We start with an antibody Fv placed against the RNA-binding protein Hfq from Microvirga.

Here is the target: MAAEHIPSLQDAFLHYLRENKIPVLMFLANGVRLQGYIRSFDKFSIQLARGDSSQVVFKHAISAINPEDDMQLTGPTGES

And here is the starting design: VH: QVQLQQSGAELVRPGTSVKVSCKASGYTSKYAGMQWIKQRPGQGLEWIGVIFPAIDVIDYNANFKGKATLTADKSSSIVYMQLSSLTSDDSAVYFCARGWDFLDMAFVYWGQGTTLTVSS VL: DVVMTQTPLSLPVSLGDQASISCSSSQSLLNDYGNTNLHWYLQKPGQSPKLLIYKVSNRASGVPDRFSGSGSGTYFTLKISRVEAEDLGVYFCSQYSDGPVTFGGGTKLEIK

Modelled complex:
């Protein structure tokens, strides 16, 4: 039995986002932006869900994950 | 603008404790962490740890476990660092700092620093 | 812990010179997310550090384009194409890959 895995700060944050069903905006290294919910993740990848579909994104392709429940609105409204 | 305002300089005796505050003003993400960094003259910079109040996560540099305790008042946007069992080695300038992206730990905003002098 | 070795310790220059500062790491800084969290700060006398470059090569807001960063793996460089008086101070690199954030020991950029 290996010693327990101590999760990184990033993985602790992913756990929080998944457990609380927080919508996220995920920025990929190639400039692509994905929106969805974290359904699951492991050491190498994150499963991002959108409606009835999901997409596996490899961690090495991710540059940022922004929770949408904290995005600041600018101007009259950021809603459309 | 985001500003981090730290509490003032402290002159304290060995063996006591001290509590330094860092208040954020201006908008930052509620998921932003607050970092603490120690700078001794001639010793460079040491990362003490980070607190993420919104997700109740705290992480310490192993060298500061038992020395530093991070807490937060979520309602006031104030983070505290308590240093215990003070010795002359704890004399330093202490900075709070905050990043934008929790993945990269780039410290974008810095407090003005709090000078701690521990003398007998 | 990842050890960051920064060279030179002191870098005397004349205004208008090019300057080059390097950091090497005791292990690769590529993390699980394919990022290289190597950052550069400038601390001017009597001031807090200020972020210059993040993730190897990205200039922070307001940083002049005479600053550039490069590198990969275990070796990284900050270059200043034309040193100005406001560039004087102590430069630090930092990393976050696996374990605690660690800093290089600093490079003092000063006038000859």
């Amino acid at each position: 039995m290996a010693a327990e895995h101590i999760p990184s700060l990033q993985d602790a944050f992913l756990h929080y986002l998944r457990e609380n069903k927080i919508p996220v905006l995920m920025f990929l290294a190639n400039g692509v932006r994905l929106q969805g919910y974290i359904r699951s993740f492991d050491k190498f990848s994150i499963q991002l869900a959108r409606g009835d579909s999901s997409q596996v994104v490899f961690k090495h392709a991710i540059s940022a994950i922004n929770p949408e429940d904290d995005m600041q609105l600018t101007g009259p409204t950021g809603e459309s | 603008q985001v500003q981090l305002q730290q509490s003032g300089a402290e002159l304290v005796r060995p063996g006591t404790s001290v509590k330094v505050s860092c208040k954020a003003s201006g908008y930052t993400s509620k998921y932003a962490g607050m970092q603490w960094i120690k700078q001794r003259p001639g010793q460079g910079l040491e990362w003490i740890g980070v607190i993420f109040p919104a997700i109740d996560v705290i992480d310490y540099n192993a060298n500061f476990k038992g020395k530093a305790t991070l807490t937060a008042d979520k309602s006031s946007s104030i983070v505290y660092m308590q240093l215990s069992s003070l010795t002359s080695d704890d004399s330093a300038v202490y900075f709070c700092a905050r990043g934008w992206d929790f993945l990269d730990m780039a410290f974008v905003y810095w407090g003005q620093g709090t000078t701690l002098t521990v003398s007998s | 812990d990842v050890v960051m070795t920064q060279t030179p310790l002191s870098l005397p220059v004349s205004l208008g010179d090019q300057a080059s500062i390097s950091c090497s790491s005791s292990q690769s800084l590529l993390n699980d997310y394919g990022n290289t969290n190597l950052h550069w700060y400038l601390q001017k006398p009597g001031q807090s550090p200020k972020l210059l470059i993040y993730k190897v090569s990205n200039r922070a807001s307001g940083v002049p384009d005479r600053f550039s960063g490069s590198g990969s793996g275990t070796y990284f460089t900050l270059k200043i194409s034309r040193v100005e008086a406001e560039d004087l101070g102590v430069y630090f690199c930092s990393q976050y890959s696996d374990g605690p954030v660690t800093f290089g020991g600093g490079t003092k950029l000063e006038i000859k």

Every structure and binding outcome we look at comes from a computational prediction, and none has been measured. H: and L: mark the binder's heavy and light chains, and residues without a prefix belong to the target. Numbering runs sequentially along each chain.

The heavy chain meets a target helix bearing Leu9, Gln10, Phe13 and Tyr16, while its CDR-H1 also reaches an acidic loop at Asp69 and Asp70. The light chain touches Gln10, Lys59 and Ile62. We compare each candidate with the best design so far, the reference, which to begin with is this one.

## Candidate 1: edits across both chains

Applied to the reference, H:Ser29Asn/H:Lys30Tyr/H:Phe102Tyr/L:Tyr33His is predicted to disfavor binding strongly. In the reference, H:Ser29 hydrogen-bonds to Asp70 and H:Lys30 forms a salt bridge with Asp69. H:Phe102 rests against Gln10 and Phe13, and L:Tyr33 against Gln10, Lys59 and Ile62. The variant has no reliable pose. Removing a positive charge beside an acidic loop could be costly, but we cannot single out any edit.

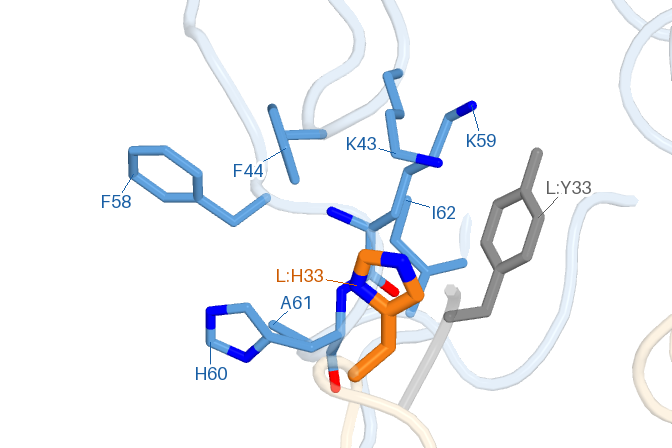
L:Tyr33His is overlaid on the earlier pose near Lys59, His60 and Ile62, with the old side chain gray, the new one orange and target residues blue. Only one of the repeated predictions is pictured each time, with dashes for its possible hydrogen bonds; a bond that most other predictions lack is treated as absent in the text.

## Candidate 2: aromatics in CDR-H1

The H:Tyr27Arg/H:Tyr31Lys variant is set against the reference, and its predicted binding is far inferior. H:Tyr27 normally hydrogen-bonds to Asp70. H:Tyr31 lies among Phe13, Tyr16, Pro67 and the acidic loop, hydrogen-bonding to Asp69. With both replaced, the model finds no convincing placement. Positive charges might seem suited to aspartates, but they probably cannot replace what the rings provide.

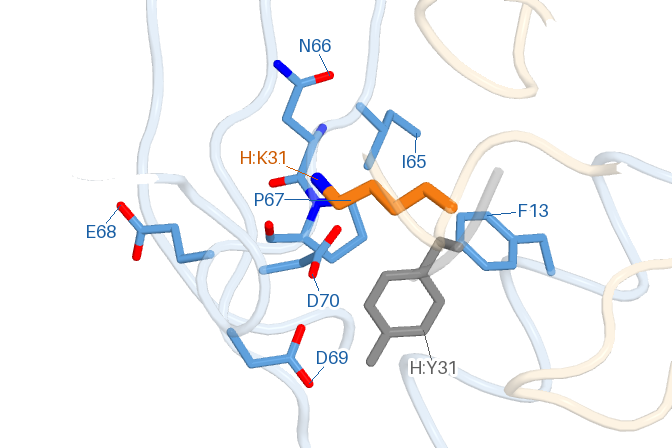
H:Tyr31Lys is overlaid on the earlier pose beside Phe13, Pro67, Asp69 and Asp70.

## Candidate 3: around Gln10

If you make H:Leu103Ser/L:Tyr96Pro, predicted binding goes down. Both original residues touch Gln10 and hydrogen-bond to it, H:Leu103 in CDR-H3 through a backbone bond. The variant's pose is uncertain. Serine offers less surface, and proline removes a hydroxyl while constraining CDR-L3, so either could be responsible.

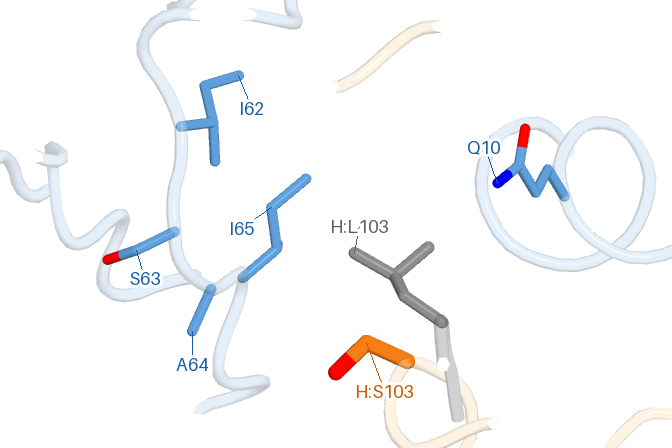
H:Leu103Ser is shown with Gln10, Ile62 and Ile65.

## Candidate 4: amides in CDR-H3

H:Asp101Asn/H:Leu103Gln favors binding in the prediction. H:Asp101 has no stable contact, whereas the asparagine touches Leu73. Position H:103 leaves Gln10 to lie against Ile65 and hydrogen-bond to its backbone. Glutamine plausibly suits this strand because its amide can pair with exposed backbone groups, although the two edits share the credit. L:Asn35 also gains a bond to the Ser63 backbone, while L:Tyr96 loses its bond to Gln10. This becomes our reference.

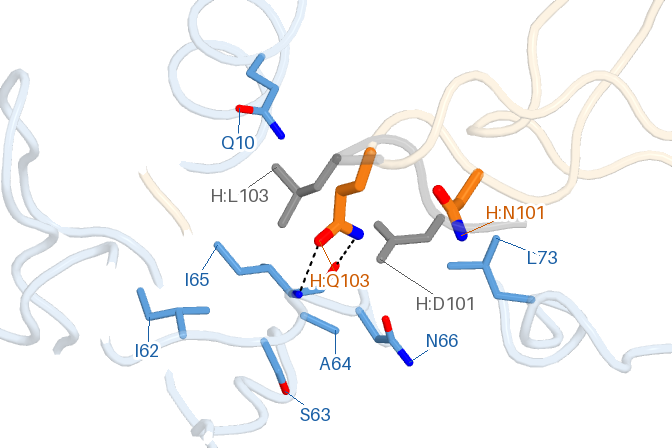
H:Leu103Gln and H:Asp101Asn appear with Gln10, Ser63, Ile65 and Leu73.

## Candidate 5: position H:102

Set against the reference, H:Phe102Ile is indistinguishable in predicted binding. The phenylalanine now sits against Phe13 and Pro67, and the isoleucine contacts Leu9 and Phe13 instead. One hydrophobic side chain apparently stands in for another on this helix. We keep the reference.

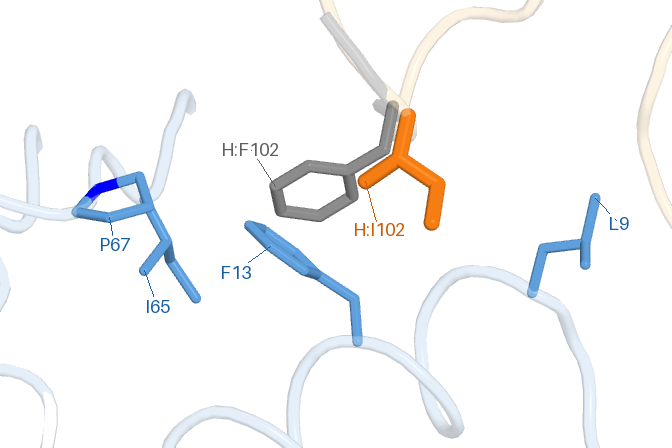
H:Phe102Ile is drawn among Leu9, Phe13, Ile65 and Pro67.

## Candidate 6: CDR-H1 and the third loops

Make H:Tyr31Asn/H:Phe102Tyr/H:Asp104His/L:Tyr96Phe, and predicted binding falls sharply. In this reference H:Asp104 has no lasting contact and L:Tyr96 only grazes Leu9 and Gln10, but H:Tyr31 and H:Phe102 both cover Phe13 and Pro67. No dependable pose emerges. A small amide and an added hydroxyl may suit that nonpolar patch poorly, though neither is tested alone.

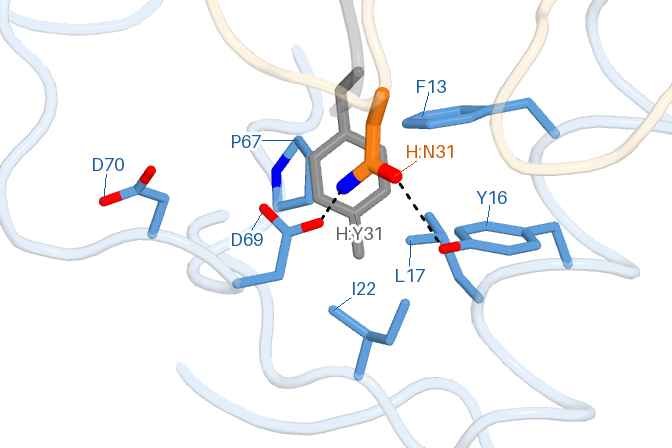
H:Tyr31Asn is shown near Phe13, Tyr16, Pro67 and Asp69.

## Candidate 7: first and second loops

Applied to the reference, H:Ser29Asn/H:Tyr31Met/H:Asp59Leu/L:Asp32Asn strongly disfavors modelled binding. H:Ser29 and H:Tyr31 normally hold the acidic loop, H:Asp59 brushes Leu9, and L:Asp32 makes a backbone-to-backbone hydrogen bond with His60. The variant's contacts cannot be read reliably. Methionine keeps hydrophobic character at H:31 but lacks the ring and hydroxyl, which is one possible explanation.

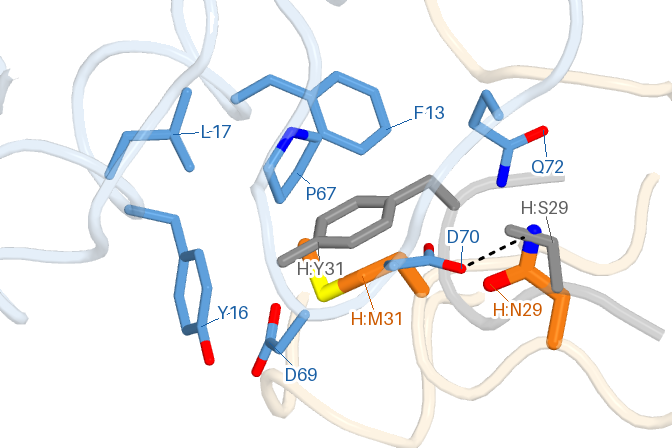
H:Tyr31Met and H:Ser29Asn appear beside Phe13, Tyr16, Asp69 and Asp70.

## Candidate 8: position H:31

The H:Tyr31Leu variant is predicted to be inferior to the reference. Here we have the position in isolation. Tyrosine spans the helix and the acidic loop, and with leucine there is no trustworthy pose. I infer that the site wants a broad ring with a polar tip for Asp69, which also fits the losses in candidates carrying lysine, asparagine or methionine.

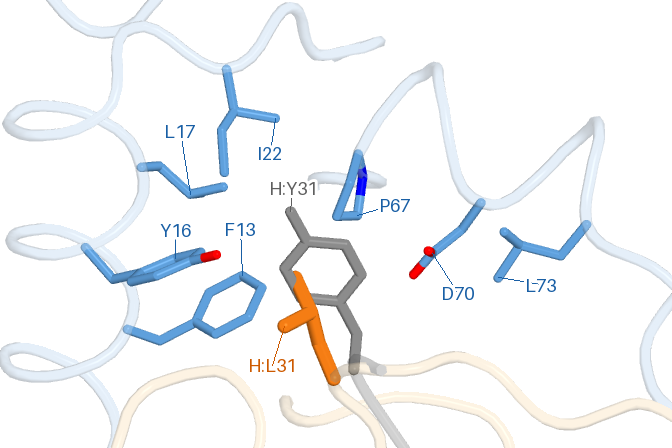
H:Tyr31Leu is drawn with Phe13, Tyr16, Pro67 and Asp70.

## Candidate 9: within CDR-L1

If you make L:Leu29Ile, predicted binding goes up. Neither side chain holds a contact with the target. Elsewhere, H:Gln103 picks up Ala64 and L:Tyr96 regains its bond to Gln10, while H:Tyr27 loses its bond to Asp70. The branched isoleucine may adjust the loop's shape, but the contacts do not establish a cause. We carry it forward.

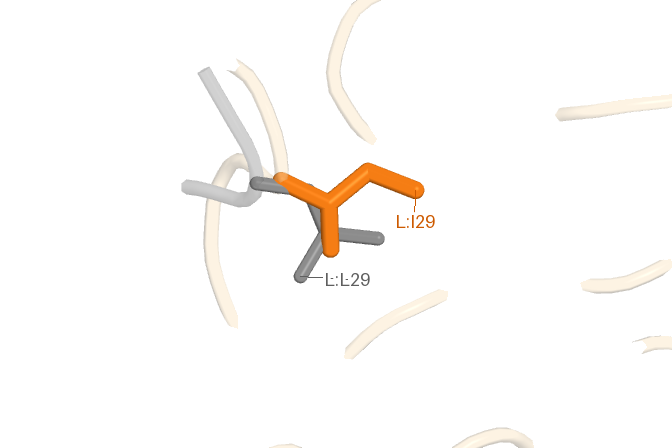
L:Leu29Ile is shown with no target residue close enough to draw.

## Candidate 10: position H:28

H:Thr28Val is predicted to be binding-neutral. This CDR-H1 threonine only skims Asp70, and the similarly shaped valine makes no persistent contact, although H:Tyr27 recovers its bond to Asp70. The threonine hydroxyl seems dispensable. The reference stays.

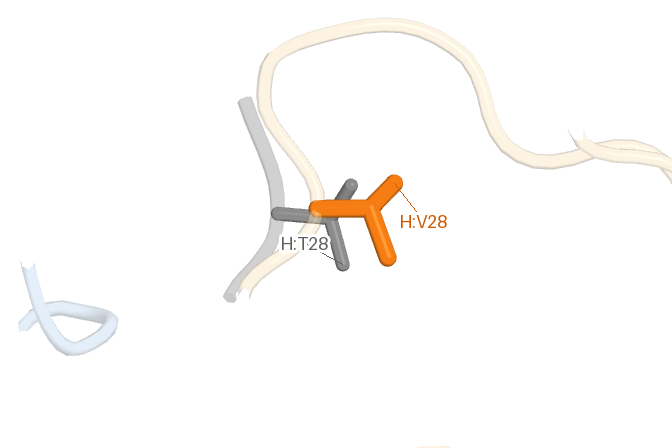
H:Thr28Val is shown without any target residue in drawing range.

## Candidate 11: charge at H:100

Compared with the reference, H:Trp100Arg gives inferior predicted binding. The tryptophan has no regular contact in this reference, and arginine just reaches Leu73 and Gly78 in the target's tail. Nearby, H:Phe102 loses a backbone bond to Gln10, H:Gln103 stops packing against Ile65, and H:Tyr31 loses Leu17. A long, charged side chain may unsettle CDR-H3.

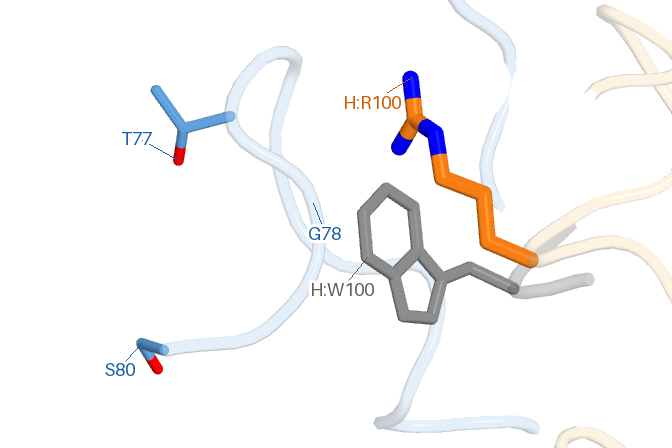
H:Trp100Arg appears near Thr77, Gly78 and Ser80.

## Candidate 12: positions H:31 and H:59

With H:Tyr31Leu/H:Asp59Phe, predicted binding goes down a long way. We again give up the tyrosine's contacts, and put a bulky ring in CDR-H2 where aspartate touches Leu9. The pose is unresolved. The drop exceeds that for leucine alone, hinting at crowding by phenylalanine, although the reference has changed in between.

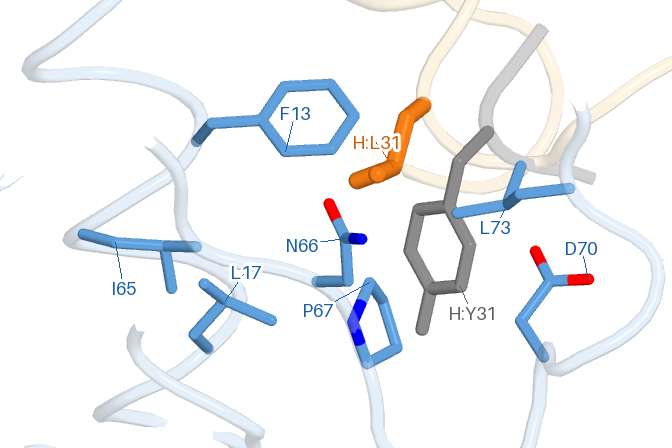
H:Tyr31Leu is shown among Phe13, Leu17, Pro67 and Asp70.

## Candidate 13: hydrophobic exchanges

Applied to the reference, H:Thr28Val/H:Phe52Val/H:Phe102Ile/L:Tyr54Phe is predicted to favor binding. H:Val28 lies at the fringe, near Gln72. In CDR-H2, H:Val52 gives up the ring's contacts with Leu9 and Phe13. H:Ile102 covers both, releasing Pro67 and keeping the backbone bond to Gln10, and H:Gln103 also reaches Phe13. In the framework, L:Phe54 settles against Pro76, where tyrosine only grazed Thr77.

The H:28 and H:102 edits are each neutral alone in earlier references, so the gain may come from the other two or from repacking as a group. The whole set enters the reference.

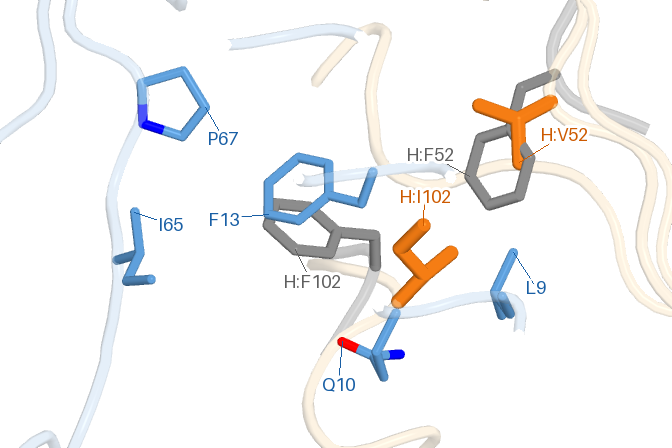
H:Phe102Ile and H:Phe52Val are drawn with Leu9, Gln10 and Phe13.

## Candidate 14: position L:35

The L:Asn35Gln variant is set against the reference, and its computed binding is superior. Both amides hydrogen-bond from CDR-L1 to the Ser63 backbone. Around them, L:Asp32 trades its backbone bond with His60 for a salt bridge with Lys43, H:Lys30 closes against Asp70, and H:Trp100 gains Thr74. The extra methylene may preserve the strand contact while letting the binder sit more comfortably. We adopt it.

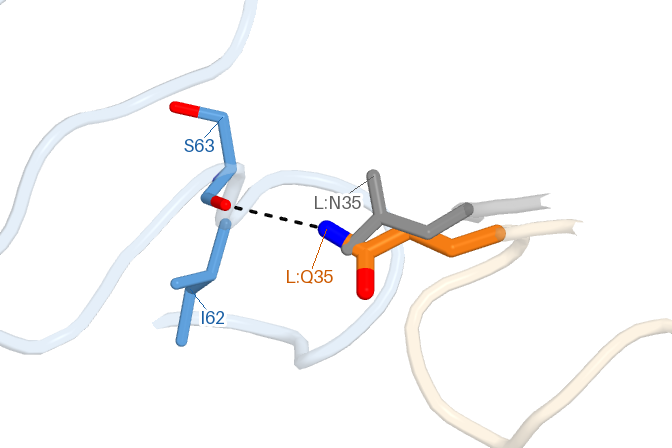
L:Asn35Gln is shown beside Ile62 and Ser63.

## Candidate 15: positions H:50 and L:96

If you make H:Val50Leu/L:Tyr96Thr, modelled binding goes down. Leucine touches Leu9 just as valine does, but threonine loses the tyrosine's packing and hydrogen bond with Gln10. In CDR-H2, H:Ile55 also loses Phe13, H:Val57 loses Ala12 and H:Asp59 loses Leu9. The larger leucine might push the helix away, or threonine might simply be too short. This pair cannot tell us which.

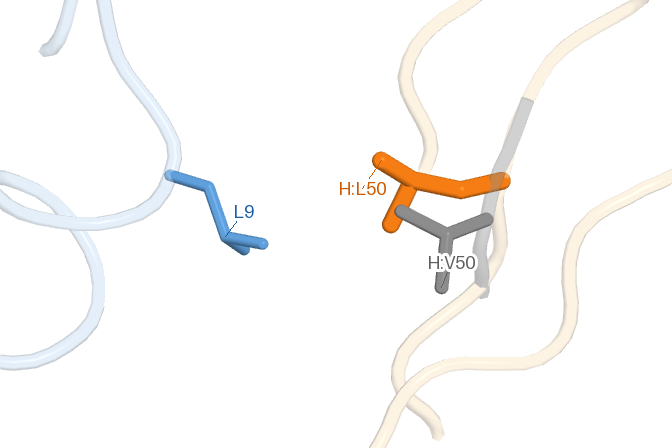
H:Val50Leu appears next to Leu9.

## Candidate 16: position L:54

L:Phe54Val comes out binding-neutral in the prediction. Valine gives up the contact with Pro76 and only brushes Thr77, and H:Ile55 loses Phe13. Stacking a ring on that proline therefore seems to contribute little. We retain phenylalanine.

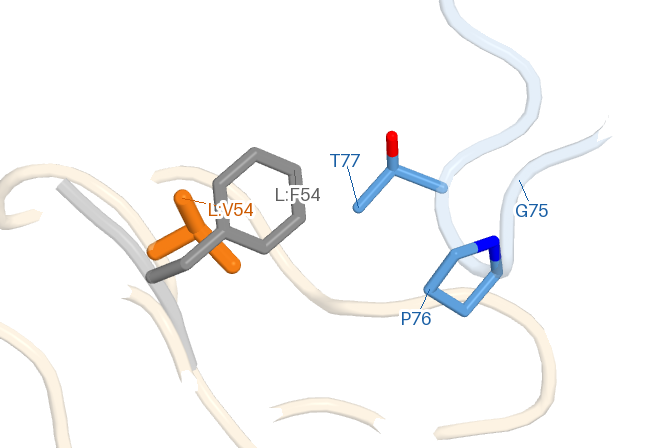
L:Phe54Val is drawn with Gly75, Pro76 and Thr77.

## Candidate 17: size at H:100

Against the reference, H:Trp100Val shows indistinguishable predicted binding. Tryptophan now lies along Thr74, Gly75 and Pro76, while valine touches Thr77 instead. Taken with the arginine result, this suggests that staying nonpolar matters more here than size. The reference keeps its tryptophan.

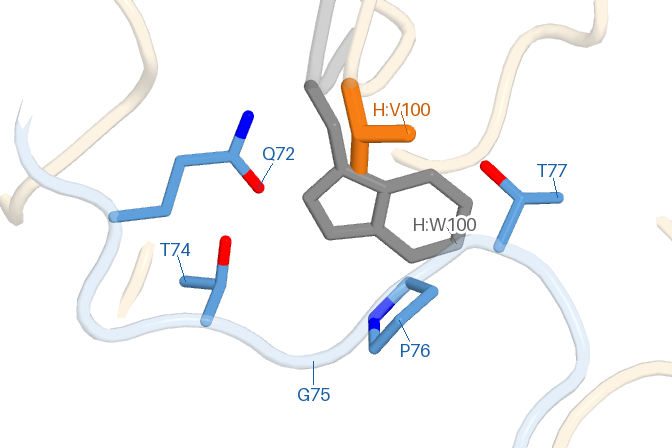
H:Trp100Val is shown with Thr74, Gly75, Pro76 and Thr77.

## What this target wants

Our best design is candidate 14, which carries H:Thr28Val/H:Phe52Val/H:Asp101Asn/H:Phe102Ile/H:Leu103Gln/L:Leu29Ile/L:Asn35Gln/L:Tyr54Phe. Its modelled interface is confident, and it is predicted to bind far better than the start.

Here is its sequence: VH: QVQLQQSGAELVRPGTSVKVSCKASGYVSKYAGMQWIKQRPGQGLEWIGVIVPAIDVIDYNANFKGKATLTADKSSSIVYMQLSSLTSDDSAVYFCARGWNIQDMAFVYWGQGTTLTVSS VL: DVVMTQTPLSLPVSLGDQASISCSSSQSILNDYGQTNLHWYLQKPGQSPKLLIFKVSNRASGVPDRFSGSGSGTYFTLKISRVEAEDLGVYFCSQYSDGPVTFGGGTKLEIK

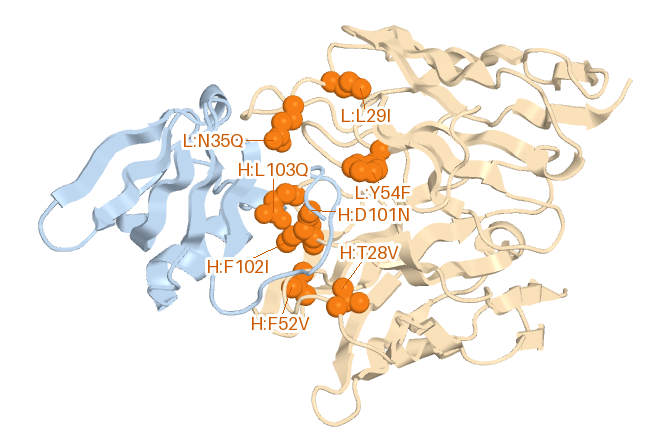
The final complex shows the target in pale blue and the binder in pale orange, with side chains that differ from the start as orange spheres.

The predictions favor a largely hydrophobic surface over the target helix, with H:Val50, H:Ile55, H:Val57, H:Ile102 and H:Met105 covering Leu9, Ala12, Phe13 and Tyr16. They favor tyrosine at H:31, joining that helix to Pro67 and Asp69.

Around this core, the favored design supplies matching polar groups. H:Tyr27, H:Ser29 and H:Lys30 meet the acidic loop, L:Tyr96 bonds to Gln10, and L:Asp32 pairs with Lys43 and Lys59, beside L:Tyr33 on Lys59 and Ile62. Glutamines at H:103 and L:35 reach the strand backbone at Ile65 and Ser63. Isoleucine is preferred at L:29, apparently for indirect reasons.

The predictions leave room for valine at H:28, H:100 and L:54. They argue against replacing H:Tyr31 or putting arginine at H:100 and, less certainly because other edits come along, against removing the ring at L:96.